The target was the valyl-tRNA synthetase modifier from Straboviridae, possibly a single domain of it.

Target sequence: MKYLIALLFVPMISIGTPMEDAINAAKYFCKEDKECIDILAIELDSSYYEGTKDSKNKNKYAALKKKETSLEDLCEKAPDSGICETYKLALMERYIAGITR

Starting nanobody, numbered sequentially along the chain: QVQLQESGGGSVQAGGSLKLSCAASGRTGNIRAMGWFRQAPGQDREFVATILRTGRTKYADSVKGRFTISRDNAKNTGYLQMNSLKPEDTAVYYCAASNFAPYFRKEYVFYWGQGTQVTVSS

This is the structural model for those sequences.
Amino acid sequence: MKYLIALLFVPMISIGTPMEDAINAAKYFCKEDKECIDILAIELDSSYYEGTKDSKNKNKYAALKKKETSLEDLCEKAPDSGICETYKLALMERYIAGITR
Amino acid sequence: QVQLQESGGGSVQAGGSLKLSCAASGRTGNIRAMGWFRQAPGQDREFVATILRTGRTKYADSVKGRFTISRDNAKNTGYLQMNSLKPEDTAVYYCAASNFAPYFRKEYVFYWGQGTQVTVSS
Repeated sequence: MKYLIALLFVPMISIGTPMEDAINAAKYFCKEDKECIDILAIELDSSYYEGTKDSKNKNKYAALKKKETSLEDLCEKAPDSGICETYKLALMERYIAGITR
Repeated sequence: QVQLQESGGGSVQAGGSLKLSCAASGRTGNIRAMGWFRQAPGQDREFVATILRTGRTKYADSVKGRFTISRDNAKNTGYLQMNSLKPEDTAVYYCAASNFAPYFRKEYVFYWGQGTQVTVSS
């Protein structure tokens, strides 16, 4: 629970561009592997962009629920459920950052 | 959940080519990455190549420039074109799929195929 809380709070205190925030989040998973960071940052930033496209939606709760539902089975067969759930939360955090913009 | 079926393995002379295929079936909608690992006798399973749903790729240094990974999202099928094969490429090749982007580590692989033997003779 501490790691999930820490991950959720770090991206919420943004001082950079959305891509910089995605890169910082990717470093948690990828450490110093630059190719890993590059690939994951694009995935995370895509979640942010999806959120920005939904920011004009009058029913943001329905949009959030739809996004959450699209990820509900993501970690079901994960060999390390803790790492996968942390990644799922990172995807949701980036989406929330986008939709609340 | 997801089943992976490999095909295309076999024996070739050094310098030859093979193309591996991996068909995914079941609940494939969450698959973020498909890829290949390989295991030589007495060795641990090692990363070979991966392709994201978006088409982006990553390769192990030992195969860069010789192997090409591709994906047909409509068929839920991944392919590994292996050119300029060396005896050191001899291994069982495993198709791998992951709902989680750091797919290049075996600890993050959600689904494995049964493996297909690739043998490269001198």

Every structure and every effect on binding described here was predicted by computer, not measured.

## Step 1: F100Y + F104E

The nanobody mutations F100Y + F104E underperformed the starting design in silico. In CDR3, F100 had rested against the target's F29, I83 and Y87, and F104 against its C36, but the mutant could not be placed with confidence. A hydroxyl and a negative charge may have suited these largely nonpolar surroundings poorly. The starting design remained the template, the best design so far and the base for further mutations.

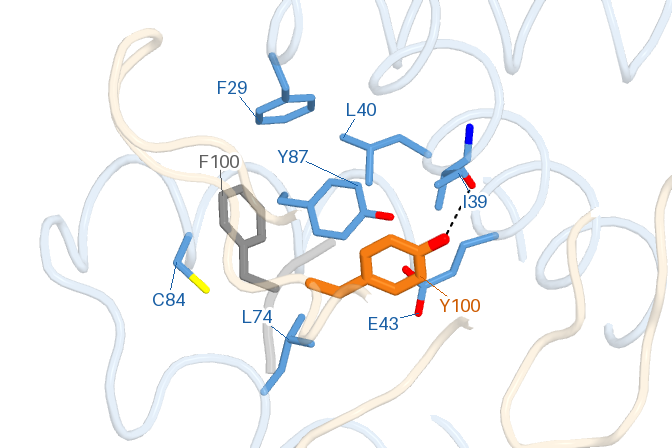
F100Y is shown near target F29, L40 and Y87, with the old side chain in gray, the new one in orange and target residues in blue. Dashes in these pictures mark polar contacts in a single prediction; the text goes by what most predictions agree on, which may be fewer bonds.

## Step 2: R56Y + F110D

R56Y + F110D was expected to reduce affinity. R56 in CDR2 had formed a salt bridge with target D38 and touched I42, while F110 in CDR3 lay along the target's K77–A78–P79 loop. No reliable pose emerged, but tyrosine cannot form that salt bridge, and aspartate offers little nonpolar surface to the loop.

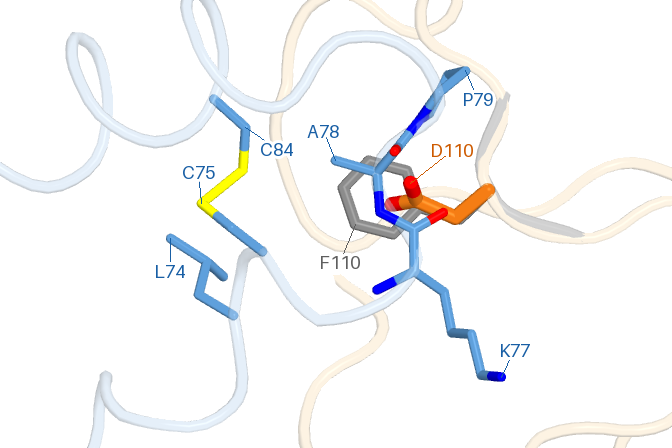
F110D, laid onto the earlier design's pose, is shown with target K77, A78 and P79.

## Step 3: L52N + F110V

L52N + F110V also underperformed in silico. L52 in CDR2 had made a hydrophobic contact with target I39, a role to which polar asparagine is less suited. Valine kept position 110 nonpolar but was perhaps too short to cover the target loop. The mutant's position was too uncertain to tell.

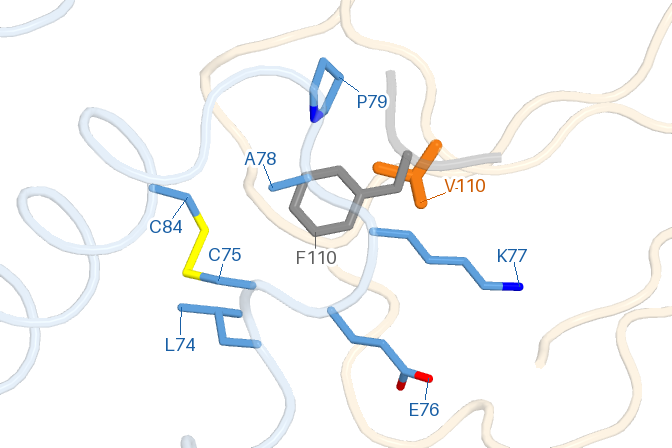
F110V is shown beside target L74, K77, A78 and P79.

## Step 4: A101P + P102W

A101P + P102W was expected to enhance affinity greatly, and it became the template. In CDR3, A101 had only grazed target L40 and Y87, whereas P101 sat against E43 and Y87. P102 had touched L40 alone, while W102 spanned the target's C36, L40 and Y87.

Elsewhere, nanobody R53 gained a salt bridge to target E43, F100 reached target C84, and R56 shifted from target I42 to I39. The large indole plausibly filled space between the target's helices while proline stiffened CDR3, though neither mutation was tested alone.

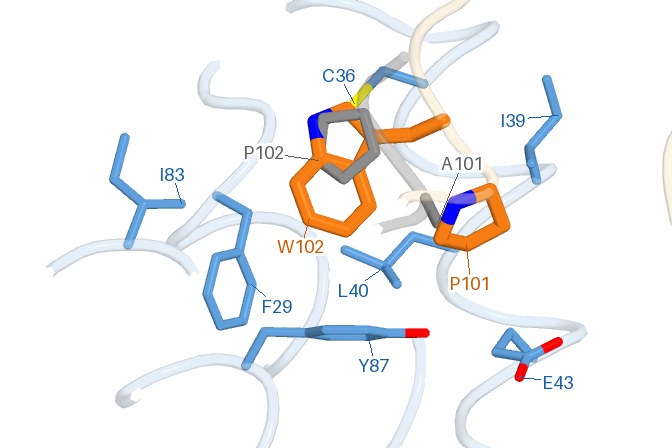
A101P and P102W are shown among target C36, L40, E43 and Y87.

## Step 5: L52Y + F110W

L52Y + F110W fell far short of the new template in silico. Y52 kept leucine's contact with target I39, and W110 added target L74 and C84 to the loop residues that F110 had covered. Nanobody T54 also picked up target I42. These contacts did not explain the loss: touching more of the target was not enough.

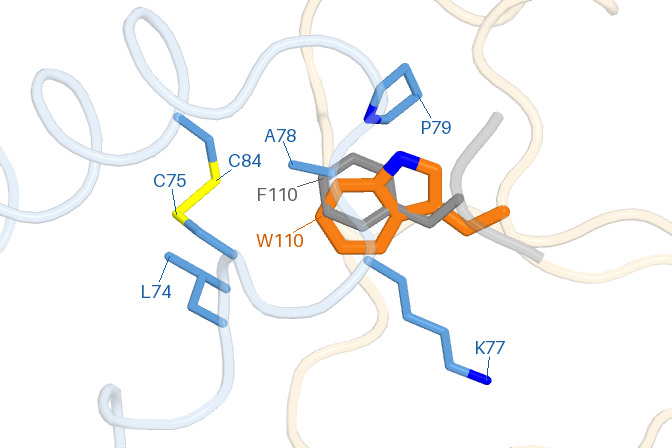
F110W is shown with target L74, K77, A78, P79 and C84.

## Step 6: F104V + Y108R

A large reduction in affinity was predicted for F104V + Y108R. In this template, F104 had no consistent target contact and Y108 merely brushed target P79, yet the mutant had no dependable pose. Lost contacts could hardly account for that, so one or both aromatics may have supported the shape of CDR3.

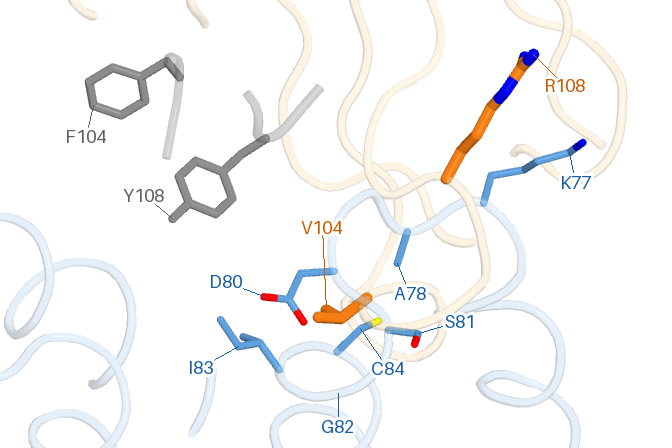
F104V and Y108R, laid onto the earlier design's pose, are shown with target D80, I83 and C84.

## Step 7: F100W + Y111W

F100W + Y111W underperformed by a wide margin in silico. W111 in CDR3 touched target K77 just as tyrosine had. W100 kept target I83 and Y87 but exchanged P79 and C84 for F29. Meanwhile, nanobody W102 lost target L40 and Y87, and the salt bridge from R53 to target E43 disappeared. The extra bulk at 100 may have crowded its neighbors out of place.

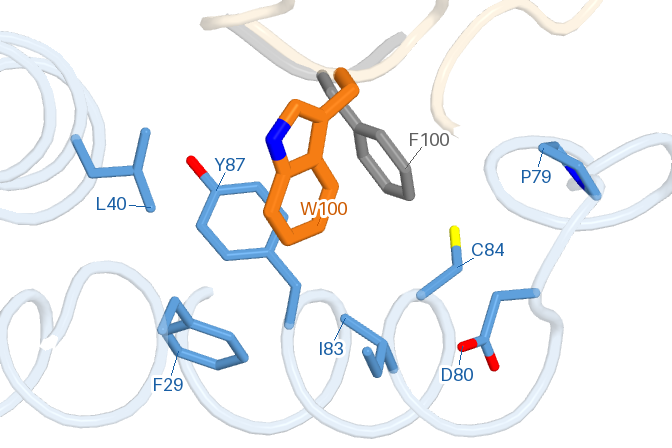
F100W is shown among target F29, L40, I83 and Y87.

## Step 8: N99K + F100N

N99K + F100N was expected to reduce affinity sharply. N99 in CDR3 had nestled against target L74 and hydrogen-bonded to its backbone, while F100 had contacted target P79, I83, C84 and Y87. The mutant could not be docked convincingly. Lysine probably could not reproduce the short amide's geometry, and asparagine was a poor substitute for a hydrophobic ring.

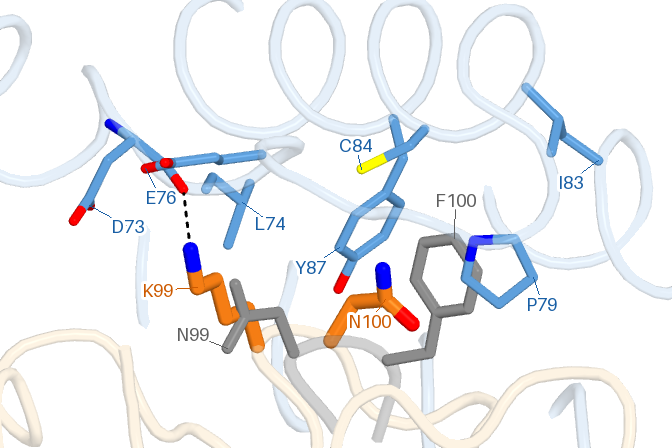
N99K and F100N are shown near target L74, I83, C84 and Y87.

## Step 9: P101I + W102R

With P101I + W102R, predicted affinity dropped steeply and the binding pose became uncertain. P101 had met target E43 and Y87, and W102 had covered target C36, L40 and Y87. Isoleucine lacked proline's backbone constraint, and arginine brought a charge to a mostly nonpolar patch. Either could have been responsible.

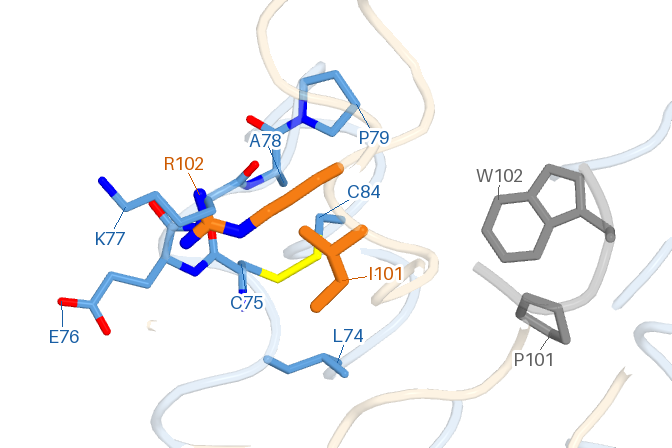
P101I and W102R, laid onto the earlier design's pose, are shown with target L74, K77, A78 and P79.

## Step 10: R27K + F110I

R27K + F110I heavily underperformed the template in silico. R27 in CDR1 had formed a salt bridge with target D73, and F110 had lined the target's K77–P79 loop. Although positive charge and hydrophobicity were preserved, no trustworthy pose was found. Shape may have mattered too, since lysine lacks arginine's forked hydrogen-bonding group and isoleucine lacks a flat ring.

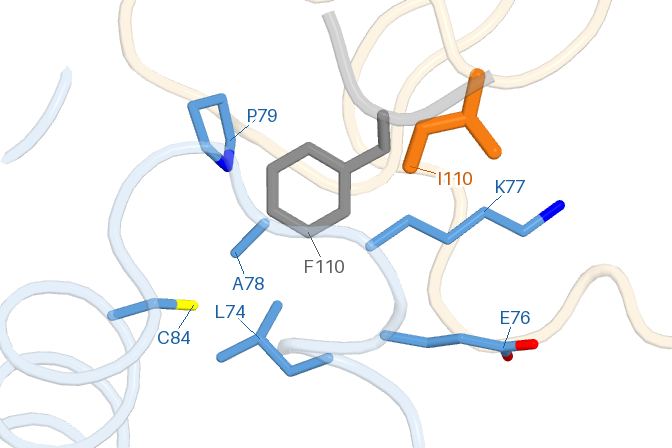
F110I is shown next to target K77, A78, P79 and C84.

## Step 11: N30D + R32E

The CDR1 pair N30D + R32E was expected to reduce affinity substantially. N30 had leaned on target L74, and R32 had formed a salt bridge with target E43. The mutant's placement was unreliable, but repulsion was a reasonable explanation, as both new side chains were acidic and the target offered E43 and D73 nearby.

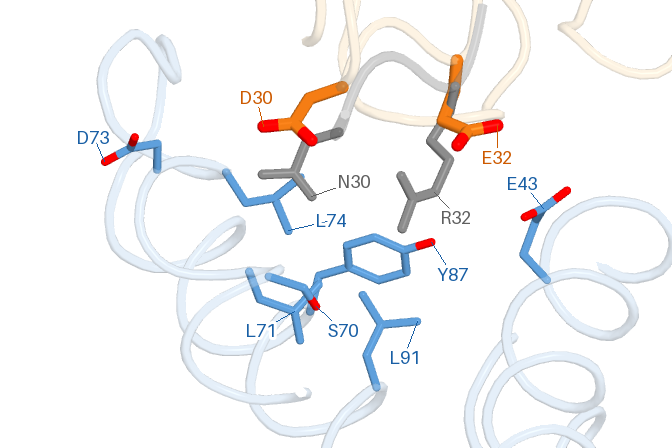
N30D and R32E are shown with target E43, D73 and L74.

## Step 12: R27L + R56K

R27L + R56K underperformed in silico. L27 made only glancing contact with target D73, where arginine had formed a salt bridge. K56 stayed against target I39 but lost R56's salt bridges to E35 and D38. Losing these charge pairs probably contributed, and lysine again failed to stand in for arginine.

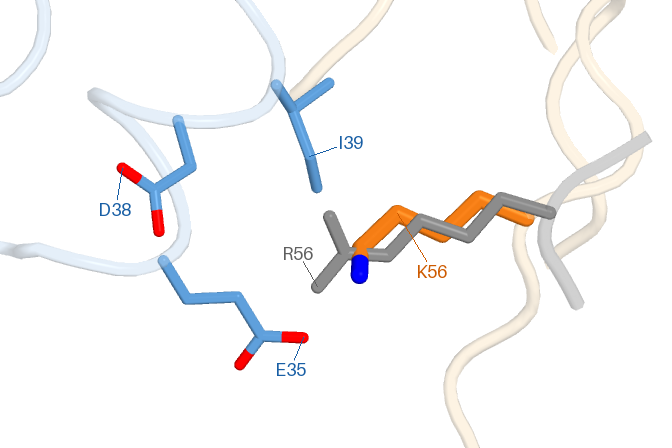
R56K is shown with target E35, D38 and I39.

## Step 13: R27W + L52F

R27W + L52F was predicted to reduce affinity severely, and the mutant had no well-defined pose. Tryptophan could not replace R27's salt bridge to target D73, and phenylalanine may have fitted against target I39 less neatly than L52.

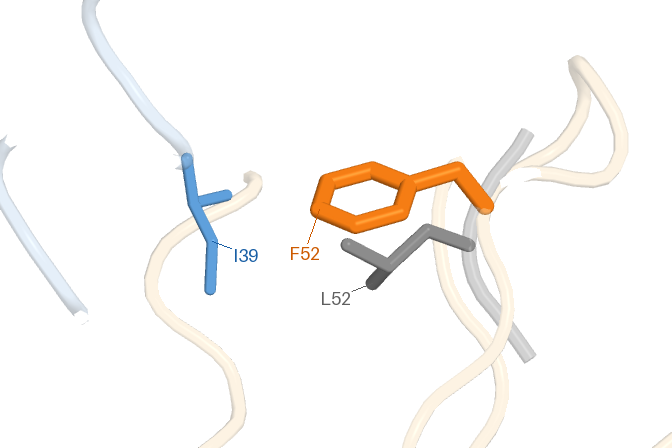
L52F is shown beside target I39.

## Step 14: R56Y + W102G

R56Y + W102G performed about as well as the template in silico and was not carried forward. Y56 traded the salt bridges to target E35 and D38 for a hydrogen bond and close contact with E35, while keeping I39. G102 only skimmed target C36 and L40 and lost Y87.

Nanobody F100 gained target F29 and L40 while releasing C84, and P101 reached target I39. This repacking, or the new tyrosine, may have made up for the missing indole. Either way, W102 was not indispensable in this combination.

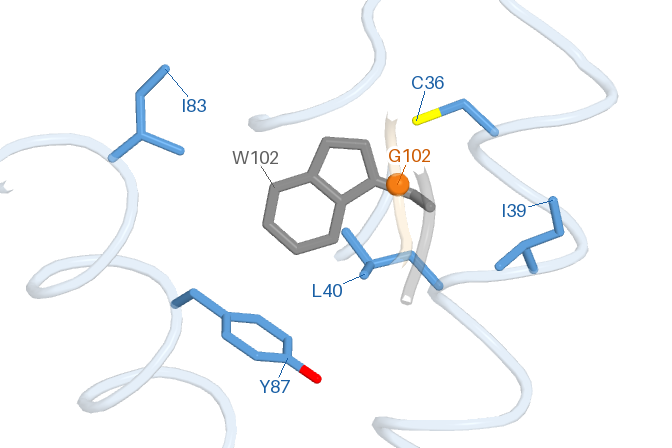
W102G is shown near target C36, L40 and Y87.

## Step 15: F104W + Y108F

F104W + Y108F outperformed the template in silico and replaced it. Where F104 had lacked a stable contact, W104 reached target I39. F108 remained peripheral, lightly touching target I83 as well as P79. The added hydrophobic contact at 104 was a plausible source of the gain, although removing the hydroxyl at 108 could also have helped.

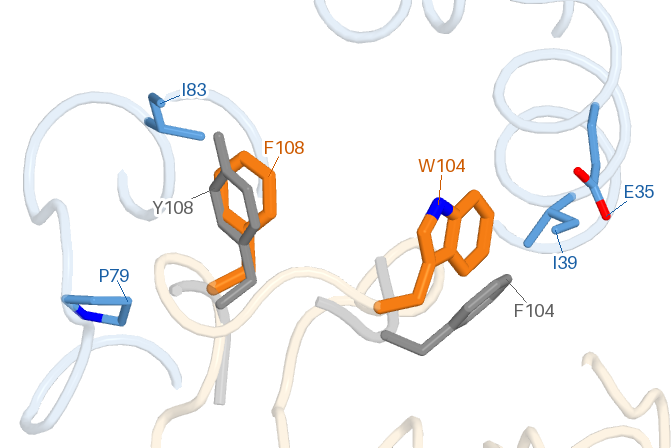
F104W and Y108F are shown with target E35, I39, P79 and I83.

## Step 16: N30M + W102L

N30M + W102L was expected to reduce affinity markedly. In the updated template, N30 hydrogen-bonded to target D73 and the backbone of S70. M30 lost those bonds, though it touched target L71, D73 and L74. L102 kept target C36 and L40 but gave up F29 and Y87, while P101 gained L40. Since glycine at 102 had been tolerated alongside R56Y, reduced size alone was an incomplete explanation, and the lost hydrogen bonds may have mattered.

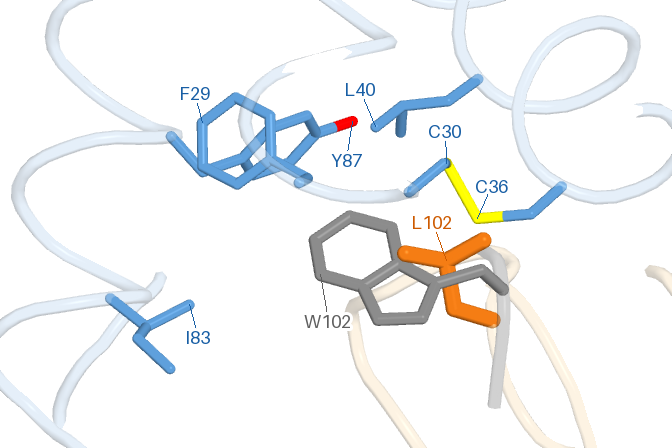
W102L is shown among target F29, C36, L40 and Y87.

## Step 17: R56Y + F110H

R56Y + F110H greatly underperformed in silico. Y56 again hydrogen-bonded to target E35 and touched I39, but the salt bridge to D38 was gone. Of F110's contacts with target K77, A78, P79 and C84, H110 kept only A78. Nanobody F100 also lost target I83, while P101 gained L40. Because R56Y had appeared in a neutral pair, the smaller, more polar ring at 110 was the likelier cause.

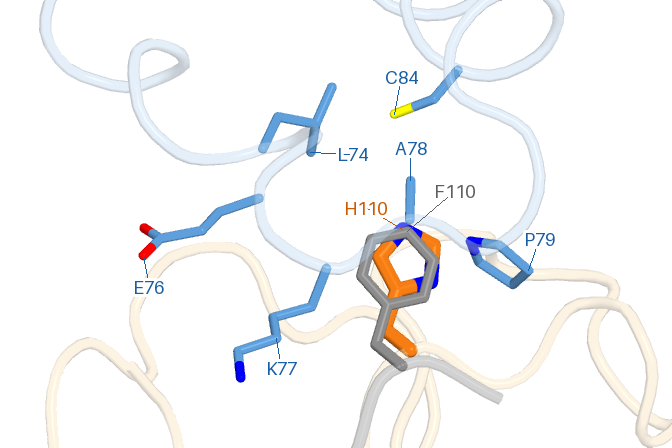
F110H is shown with target K77, A78, P79 and C84.

## What this target wants from a binder

The best design came from step 15 and carried A101P + P102W + F104W + Y108F. It far outperformed the starting nanobody in silico, with a confidently predicted interface.

Final sequence: QVQLQESGGGSVQAGGSLKLSCAASGRTGNIRAMGWFRQAPGQDREFVATILRTGRTKYADSVKGRFTISRDNAKNTGYLQMNSLKPEDTAVYYCAASNFPWYWRKEFVFYWGQGTQVTVSS

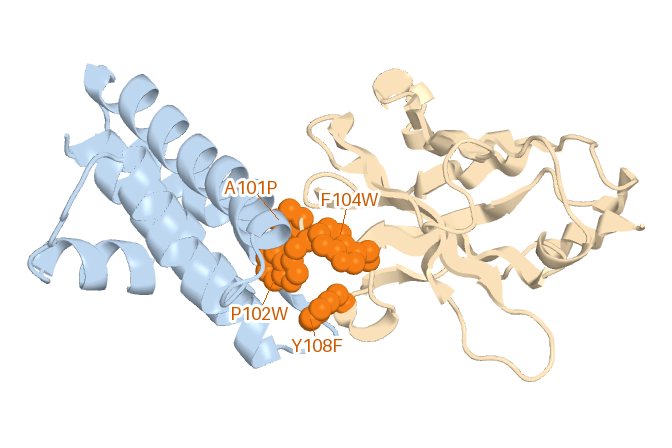
The final complex is shown with the target in pale blue, the nanobody in pale orange and the side chains that differ from the start as orange spheres.

The predictions favored a hydrophobic CDR3 against the target's helices. Nanobody F100 covered target I83, C84 and Y87, P101 met E43, W102 spanned F29, C36, L40 and Y87, and W104 joined L52 at I39. Along the target's K77–P79 loop, they favored F110, with Y111 beside K77. Every pair that replaced F100, F110 or L52 fared worse, whether the new residue was larger or smaller.

Around this core, the predictions favored basic residues facing the target's acids: R27 with D73, R32 with E43, R56 with D38 and K58 with E35. They also favored asparagines at 30 and 99, which hydrogen-bonded to the target backbone at S70 and L74.

The changes to avoid, by these predictions, were acids in CDR1 near the target's acidic residues, charged or polar replacements for the CDR3 aromatics, and extra bulk at 52, 100 or 110. Positions 56 and 102 showed some latitude when changed together. Because all mutations came in pairs, the preference at any single position remained an inference.